Substitutions in a nanobody designed against a DUF1801 protein

The target is a DUF1801 domain-containing protein from Pedobacter.

Target sequence: METATVYTANNGSPAAFKAVIHRLNELCRQKLKGYDEGICYGMPAYKRNGVPELAFDFRDNCLKLYVMKHDLLNRFRQQLRGLSIGKGCIWFTRPEDLDFDVIGHILDTICGSSRTAH

Starting nanobody, numbered sequentially along the chain: QVQLVESGGGLVQAGGSLRLSCAASGSISDIDLTGWYRQAPGKQRELVAAINDGGRANYADSVKGRFTLSRDNAKNTVYLQMNSLKPEDTAVYYCNVASFRDYWGQGTQVTVSS

Predicted starting complex, target first:
């Protein structure tokens, strides 16, 4: 994870993820109304009442999305087929794998929940 | 804190096989998503394969059909079986566990000679 690779990305891959991250932030702001933006464990995060409920970061050619509400992603398993998905995380290795309609529904579900995951 | 220990690397001839393991210890008893990454000299670290707690795995195109992930939840261990190895698979292989924090192992060297 050395500095020599960060700025020399060669074929627009990092640029494509940069645009996707920008769009993801815009969607989060649109859907997660009333949330505070901040940093949680070194990652951009969206927090409600001081509690992070969504965070994401791009590292090592992988966009990592974390949903803090326990079991929320289970509702979306079929829509997220083919992705690296766990109980509270999704890892994207290609920018085209981000389906913003599905992500929007995930964000709606986060926002509609008033309970914090344990 | 979580500790990740990779093992199983080494020198192998092209066409050969190696099996890497990543054992997790510490406070994470419920590993959600475990990824194997590799970093070849002069290149960015890249995700090679990932497996969730239910055993569903995904692979980078460059390794599909040759690499297989599996897990032993009782031991908190994930295995990467690497078959039909090629010289371009030469890299340090790292495991990483999904969390807010990045938990990384120290890496294990895989060298594939022609």
């Amino acid at each position: 994870m050395e500095t020599a690779t960060v700025y020399t990305a060669n074929n627009g891959s990092p640029a494509a993820f940069k645009a996707v991250i920008h769009r993801l932030n815009e969607l989060c702001r649109q859907k997660l109304k009333g949330y505070d933006e901040g940093i949680c464990y070194g990652m951009p995060a969206y927090k409600r009442n001081g509690v992070p409920e969504l965070a994401f970061d791009f590292r090592d050619n992988c966009l990592k999305l974390y949903v803090m509400k326990h079991d929320l992603l289970n509702r979306f398993r079929q829509q997220l087929r083919g992705l690296s998905i766990g109980k509270g995380c999704i890892w994207f290795t290609r920018p085209e794998d981000l389906d913003f309609d599905v992500i929007g529904h995930i964000l709606d579900t986060i926002c509609g929940s008033s309970r914090t995951a344990h | 804190q979580v500790q990740l220990v990779e093992s199983g690397g080494g020198l192998v001839q092209a066409g050969g096989s190696l099996r890497l393991s990543c054992a997790a210890s510490g406070s994470i008893s419920d590993i959600d998503l475990t990824g194997w990454y590799r970093q070849a000299p002069g290149k960015q670290r890249e995700l090679v394969a990932a497996i969730n707690d239910g055993g569903r795995a995904n692979y980078a195109d460059s390794v599909k059909g040759r690499f297989t992930l599996s897990r032993d939840n009782a031991k908190n261990t994930v295995y990467l079986q690497m078959n039909s190895l090629k010289p371009e698979d030469t890299a340090v292989y790292y495991c990483n566990v999904a969390s807010f924090r990045d938990y990384w192992g120290q890496g294990t060297q895989v060298t594939v000679s022609s």

All structures here are modeled, and every binding effect is a prediction drawn from them, not a measurement.

The first design combines L33→V, A50→F and N58→L, and predicted affinity falls sharply. In the starting nanobody, L33 lies against target S84, C89 and W91, A50 also meets W91, and N58 only grazes the target. The variant cannot be placed reliably. Shrinking one neighbor of W91 while enlarging another may spoil the fit, but the effects cannot be separated. The starting sequence remains the baseline.

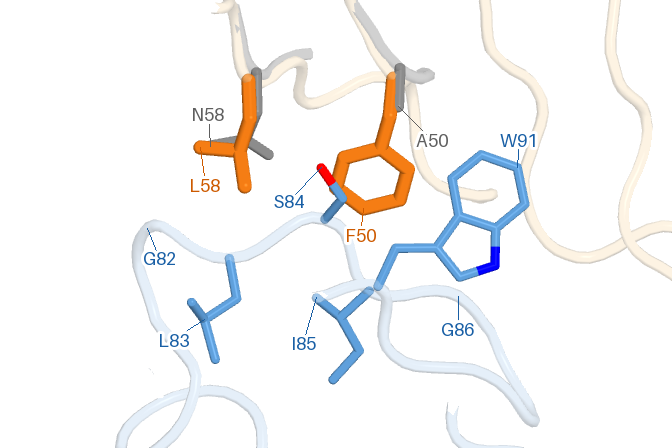
N58→L and A50→F, overlaid on the earlier pose near target S84 and W91, with old side chains gray, new ones orange and target residues blue. Only one of the repeated predictions is pictured each time, with dashes for its possible hydrogen bonds; the text follows the consensus of the predictions, so the two can differ.

A98→D, in CDR3, gives a better predicted binder. The alanine rests against target C89 and W91, whereas the aspartate contacts Y66 and W91 and hydrogen-bonds to both. These aromatic residues carry a hydroxyl and a ring NH, donors that plausibly suit a carboxylate. Binder D32 also gains a hydrogen bond to the backbone of target C89, although binder N96 loses its bond to target K64. This design becomes the baseline.

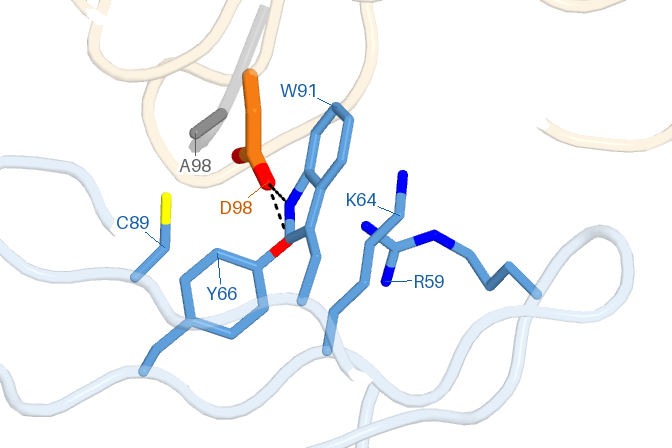
A98→D with target K64, Y66, C89 and W91.

With S29→G in CDR1, predicted affinity falls. The serine only brushes target K87, and the glycine makes no consistent contact. So small a loss hardly explains the result, and the serine stays.

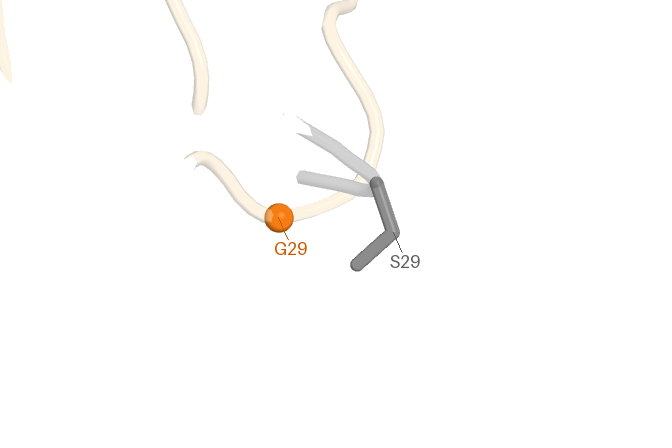
S29→G, with the old binder overlaid on the new pose and no target residue close enough to draw.

The calculation disfavors N96→D in CDR3. The asparagine lightly touches target K64 and W91, and the aspartate keeps only the touch on W91, forming no salt bridge with the lysine. Binder D32 also loses its hydrogen bonds to the backbone of target G88 and C89. An extra negative charge near binder D98 may unsettle the arrangement.

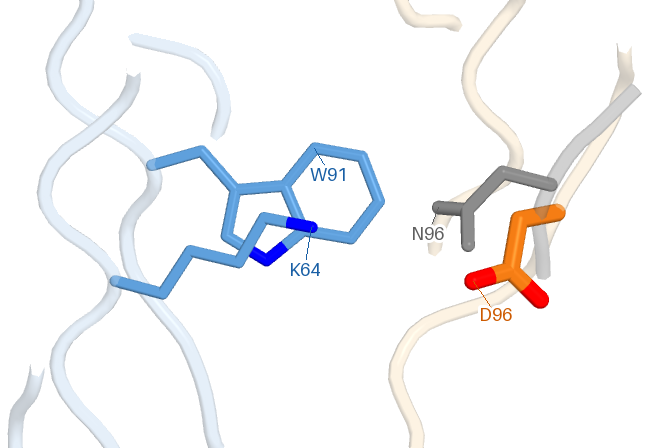
N96→D beside target K64 and W91.

A50→V, in CDR2, makes a poorer predicted binder. Valine still meets target W91, but binder L33 loses contact with target S84, and binder L47 with target T93. Despite a new hydrogen bond from binder N58 to S84, the branched side chain seems to displace its neighbors.

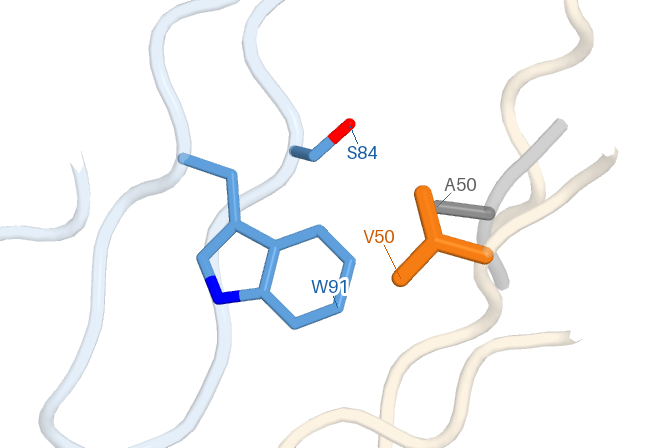
A50→V near target S84 and W91.

The next design carries S29→L, L33→S and T34→A in CDR1, and predicted affinity drops steeply. In the baseline, L33 covers target S84, I85, G86, C89 and W91, while S29 and T34 make only marginal contact. No dependable pose emerges for the variant. Replacing that broad hydrophobic contact with a small polar residue is a likely cost, though this design does not isolate it.

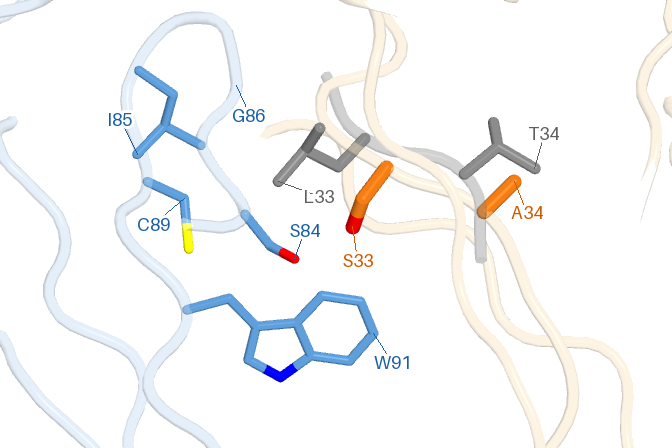
L33→S and T34→A with target S84, I85, G86, C89 and W91.

Together, S29→L, D32→I and N58→D are strongly disfavored by the calculation, which leaves the complex uncertain. Baseline D32 hydrogen-bonds to the backbone of target K87, G88 and C89, something an isoleucine side chain cannot do. That loss could matter, but the two peripheral substitutions may contribute too.

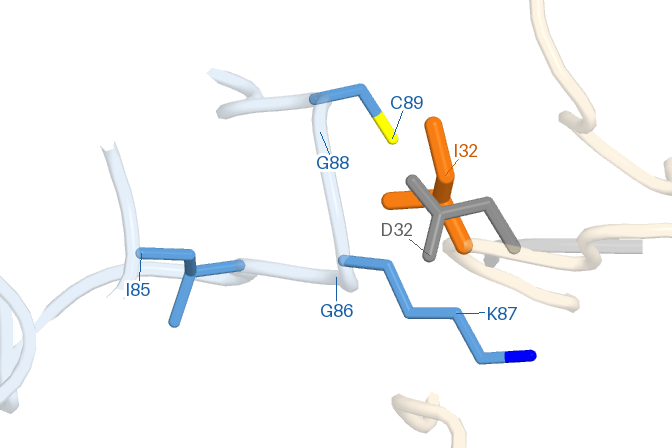
D32→I, overlaid on the earlier pose beside target I85 through C89.

S29→R yields a poorer predicted binder. The arginine gives up the serine's faint contact with target K87 and finds no steady partner. Since both a smaller and a larger residue do worse, serine may help shape CDR1, but the contacts do not establish a reason.

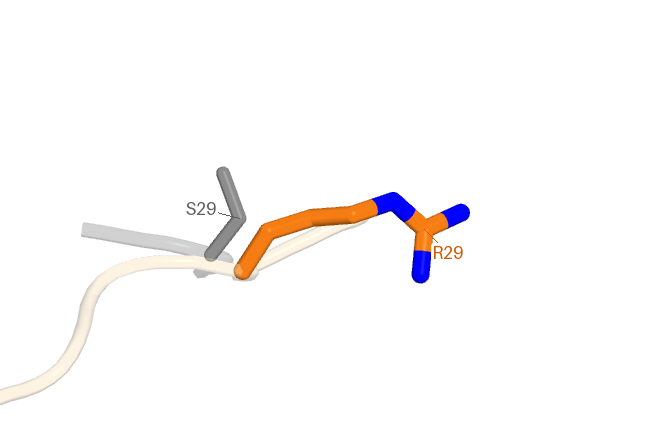
S29→R, with no target residue close enough to draw.

N96→Q leaves predicted affinity essentially unchanged. The longer amide hydrogen-bonds to target K64 and settles against W91, where asparagine only skims both. Meanwhile, binder Y37 loses its own bond to K64, and binder R45 loses some contact with target D60. The gains and losses appear to cancel, and the baseline keeps N96.

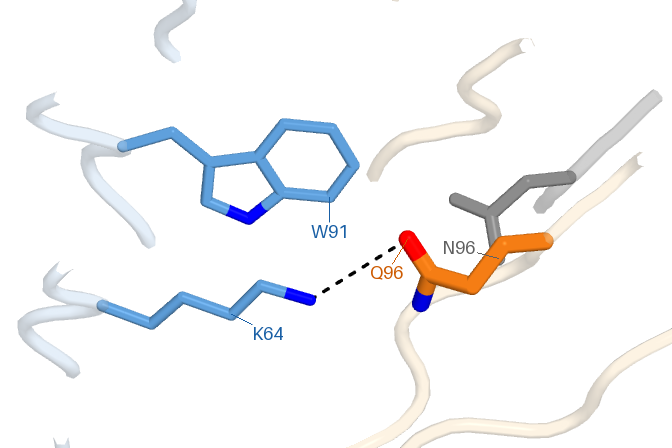
N96→Q beside target K64 and W91.

F100→N, in CDR3, produces a much poorer predicted binder. The phenylalanine sits among target Y41, M43, Y66 and M68, an aromatic and sulfur-containing patch well suited to a nonpolar ring. With asparagine, no reliable pose is found. A small polar amide probably cannot replace that hydrophobic surface.

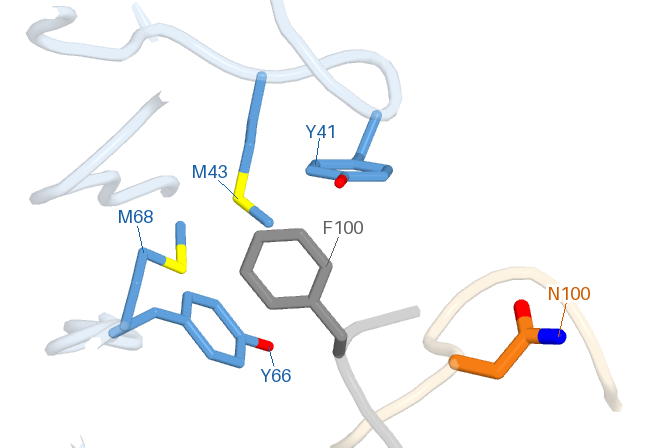
F100→N, overlaid on the earlier pose among target Y41, M43, Y66 and M68.

With A50→L, predicted affinity falls sharply. Alanine fits against target W91, whereas the leucine variant has no well-defined placement. Valine is already unfavorable here, and phenylalanine appears in a strongly disfavored combination, so the space seems to hold little more than a methyl group.

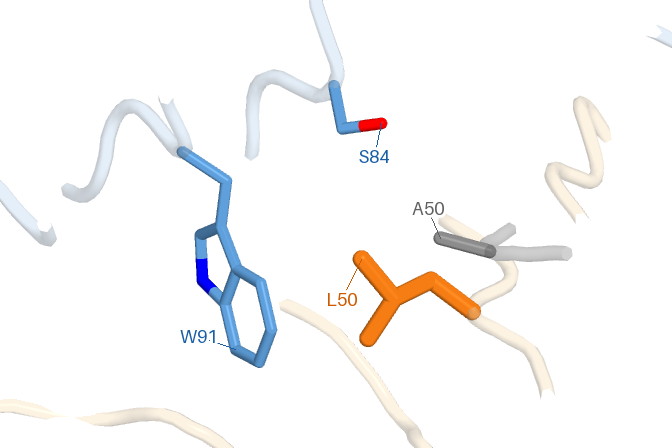
A50→L near target S84 and W91.

The calculation strongly disfavors the combination of I31→W, D32→V and F100→I. Binder I31 has only a glancing contact with target K87, but the other substitutions remove the carboxylate that grips the target backbone and the ring that lies on Y66 and M68. The resulting pose is uncertain, and no single substitution can be blamed.

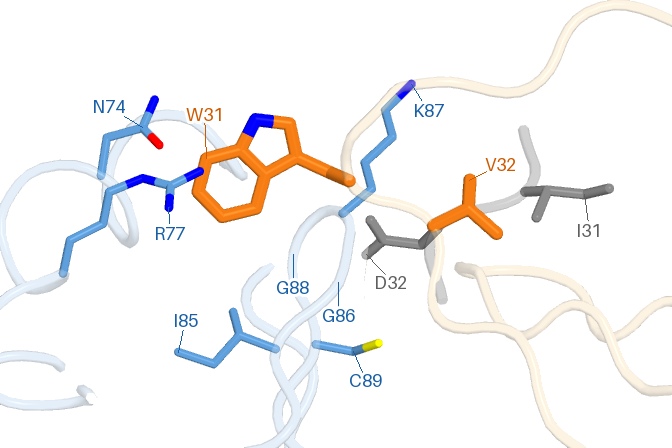
D32→V and I31→W with target N74, R77 and I85 through C89.

R56→S, in CDR2, is neither favored nor disfavored by the calculation. Arginine just reaches target R81 and G82, and serine makes no lasting contact. This position appears to contribute little, and the baseline keeps its arginine.

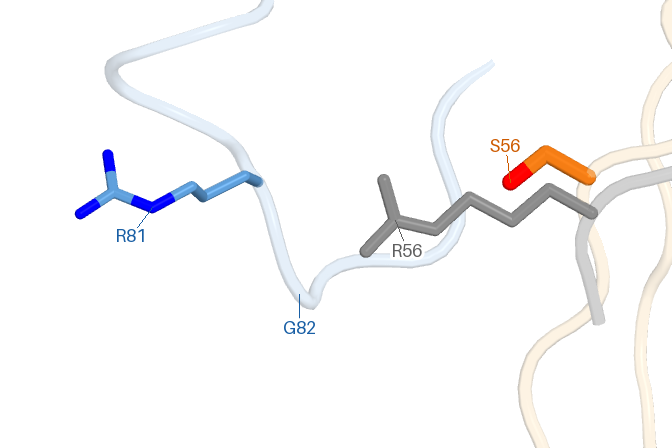
R56→S near target R81 and G82.

With I28→T, G54→D and D102→E, predicted affinity rises substantially. Binder position 28 has no steady target contact before or after, and the new D54 lightly touches target R77, a possible electrostatic partner. In CDR3, E102 keeps the aspartate's salt bridges with target R59 and K64 and also lies against K64, though it remains near the like charge of target D60. Binder D98 gains contact with target C89, and binder F100 with target G88. Glutamate's extra reach may improve the fit, but the credit belongs to the set. All three substitutions enter the baseline.

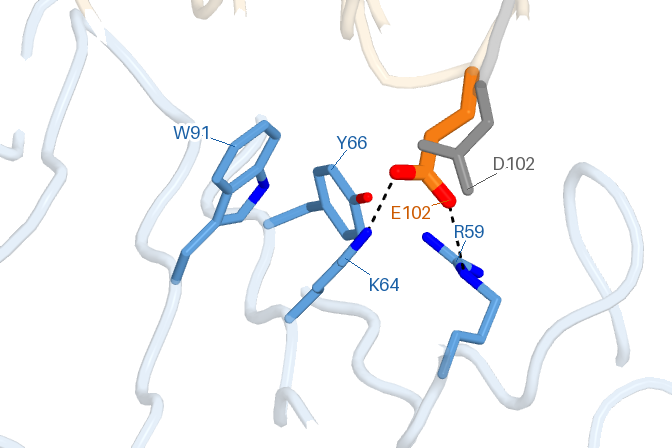
D102→E with target R59, K64, Y66 and W91.

A design with D32→N, R56→Y and N96→Y is a far poorer predicted binder than this new baseline, and its placement is unresolved. Binder R56 and N96 make little or no contact beforehand, while D32 bonds to the backbone of target K87, G88 and C89. A neutral amide may hold that backbone less well than a carboxylate, or a bulky tyrosine may not fit.

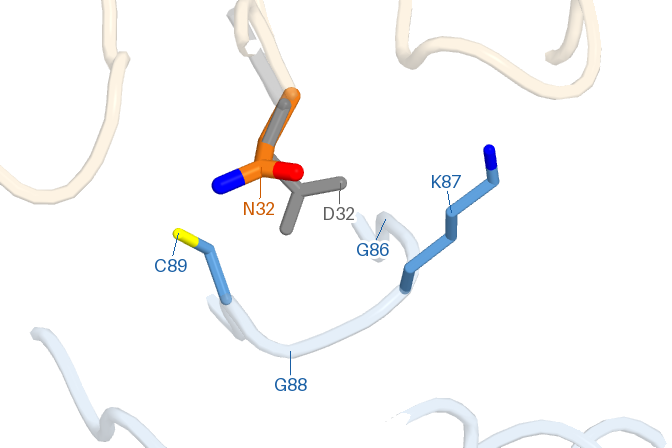
D32→N, overlaid on the earlier pose beside target G86 through C89.

Predicted affinity drops heavily with D32→W, N96→M and F100→Q, and no trustworthy pose remains. The design removes the carboxylate beside target K87 through C89 and puts a polar side chain where the phenylalanine meets target Y66, M68, G88 and C89. The latter echoes F100→N, although all three substitutions may contribute.

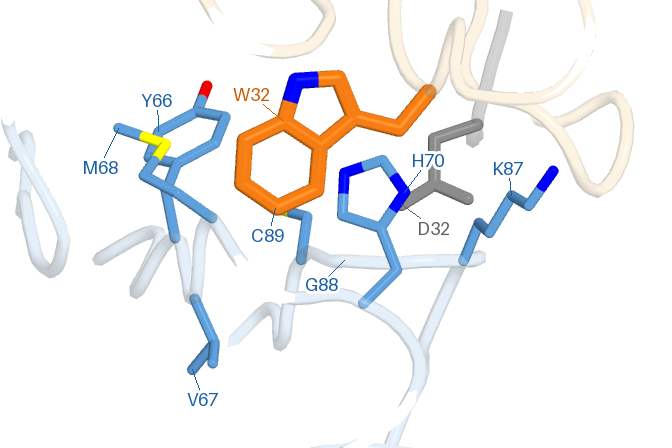
D32→W with target Y66, M68, H70 and K87 through C89.

D98→M is strongly disfavored by the calculation. Methionine still touches target Y66 and C89, but loses the aspartate's hydrogen bonds to Y66 and W91, along with its packing against W91. Binder F100 also comes away from target Y66 and M68. Alongside the alanine result, this suggests that the site rewards a compact hydrogen-bond acceptor over nonpolar bulk.

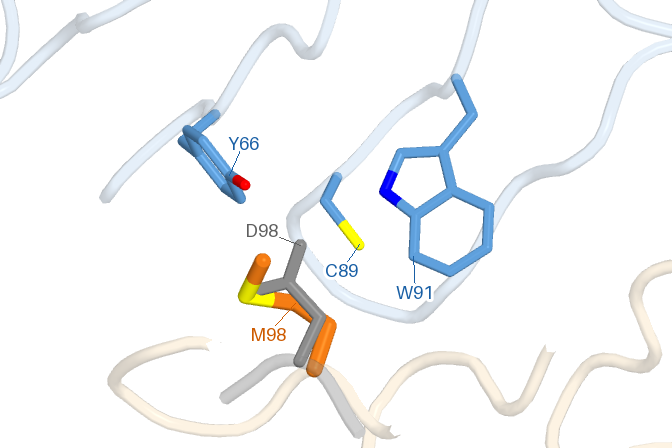
D98→M with target Y66, C89 and W91.

The best design carries I28→T, G54→D, A98→D and D102→E. It is a much better predicted binder than the starting nanobody, and its interface is modeled with confidence.

Final sequence: QVQLVESGGGLVQAGGSLRLSCAASGSTSDIDLTGWYRQAPGKQRELVAAINDDGRANYADSVKGRFTLSRDNAKNTVYLQMNSLKPEDTAVYYCNVDSFREYWGQGTQVTVSS

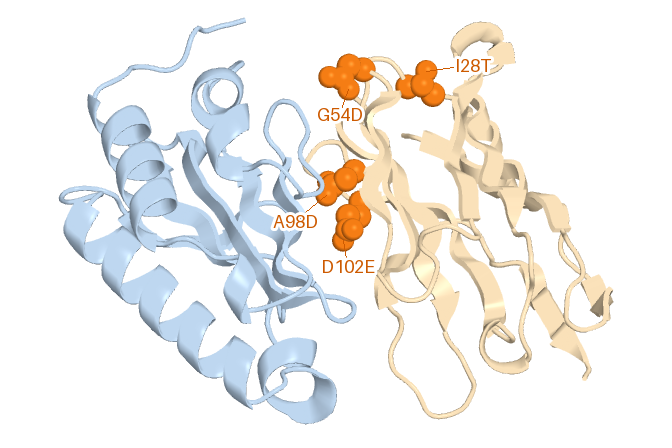
The final complex, with the target pale blue, the binder pale orange and side chains that differ from the start as orange spheres.

The predictions favor a binder that surrounds target W91 with close-fitting side chains: L33, Y37, L47 and a small A50. They favor aspartate at binder position 98, accepting hydrogen bonds from target Y66 and W91, and phenylalanine at 100, against Y66 and M68. Binder D32 holds the backbone of target K87 through C89, though its replacements are tested only in combinations. Complementary charges complete the modeled interface, with binder E102 pairing with target R59 and K64, binder D53 with target K87, and binder R45 with target D60. The benefit of E102 is seen only together with T28 and D54.

On the binder, the predictions argue against larger residues at 50, a polar amide at 100, nonpolar residues at 98, aspartate at 96, and glycine or arginine in place of S29. Serine at 56 and glutamine at 96 are tolerated, with no predicted gain.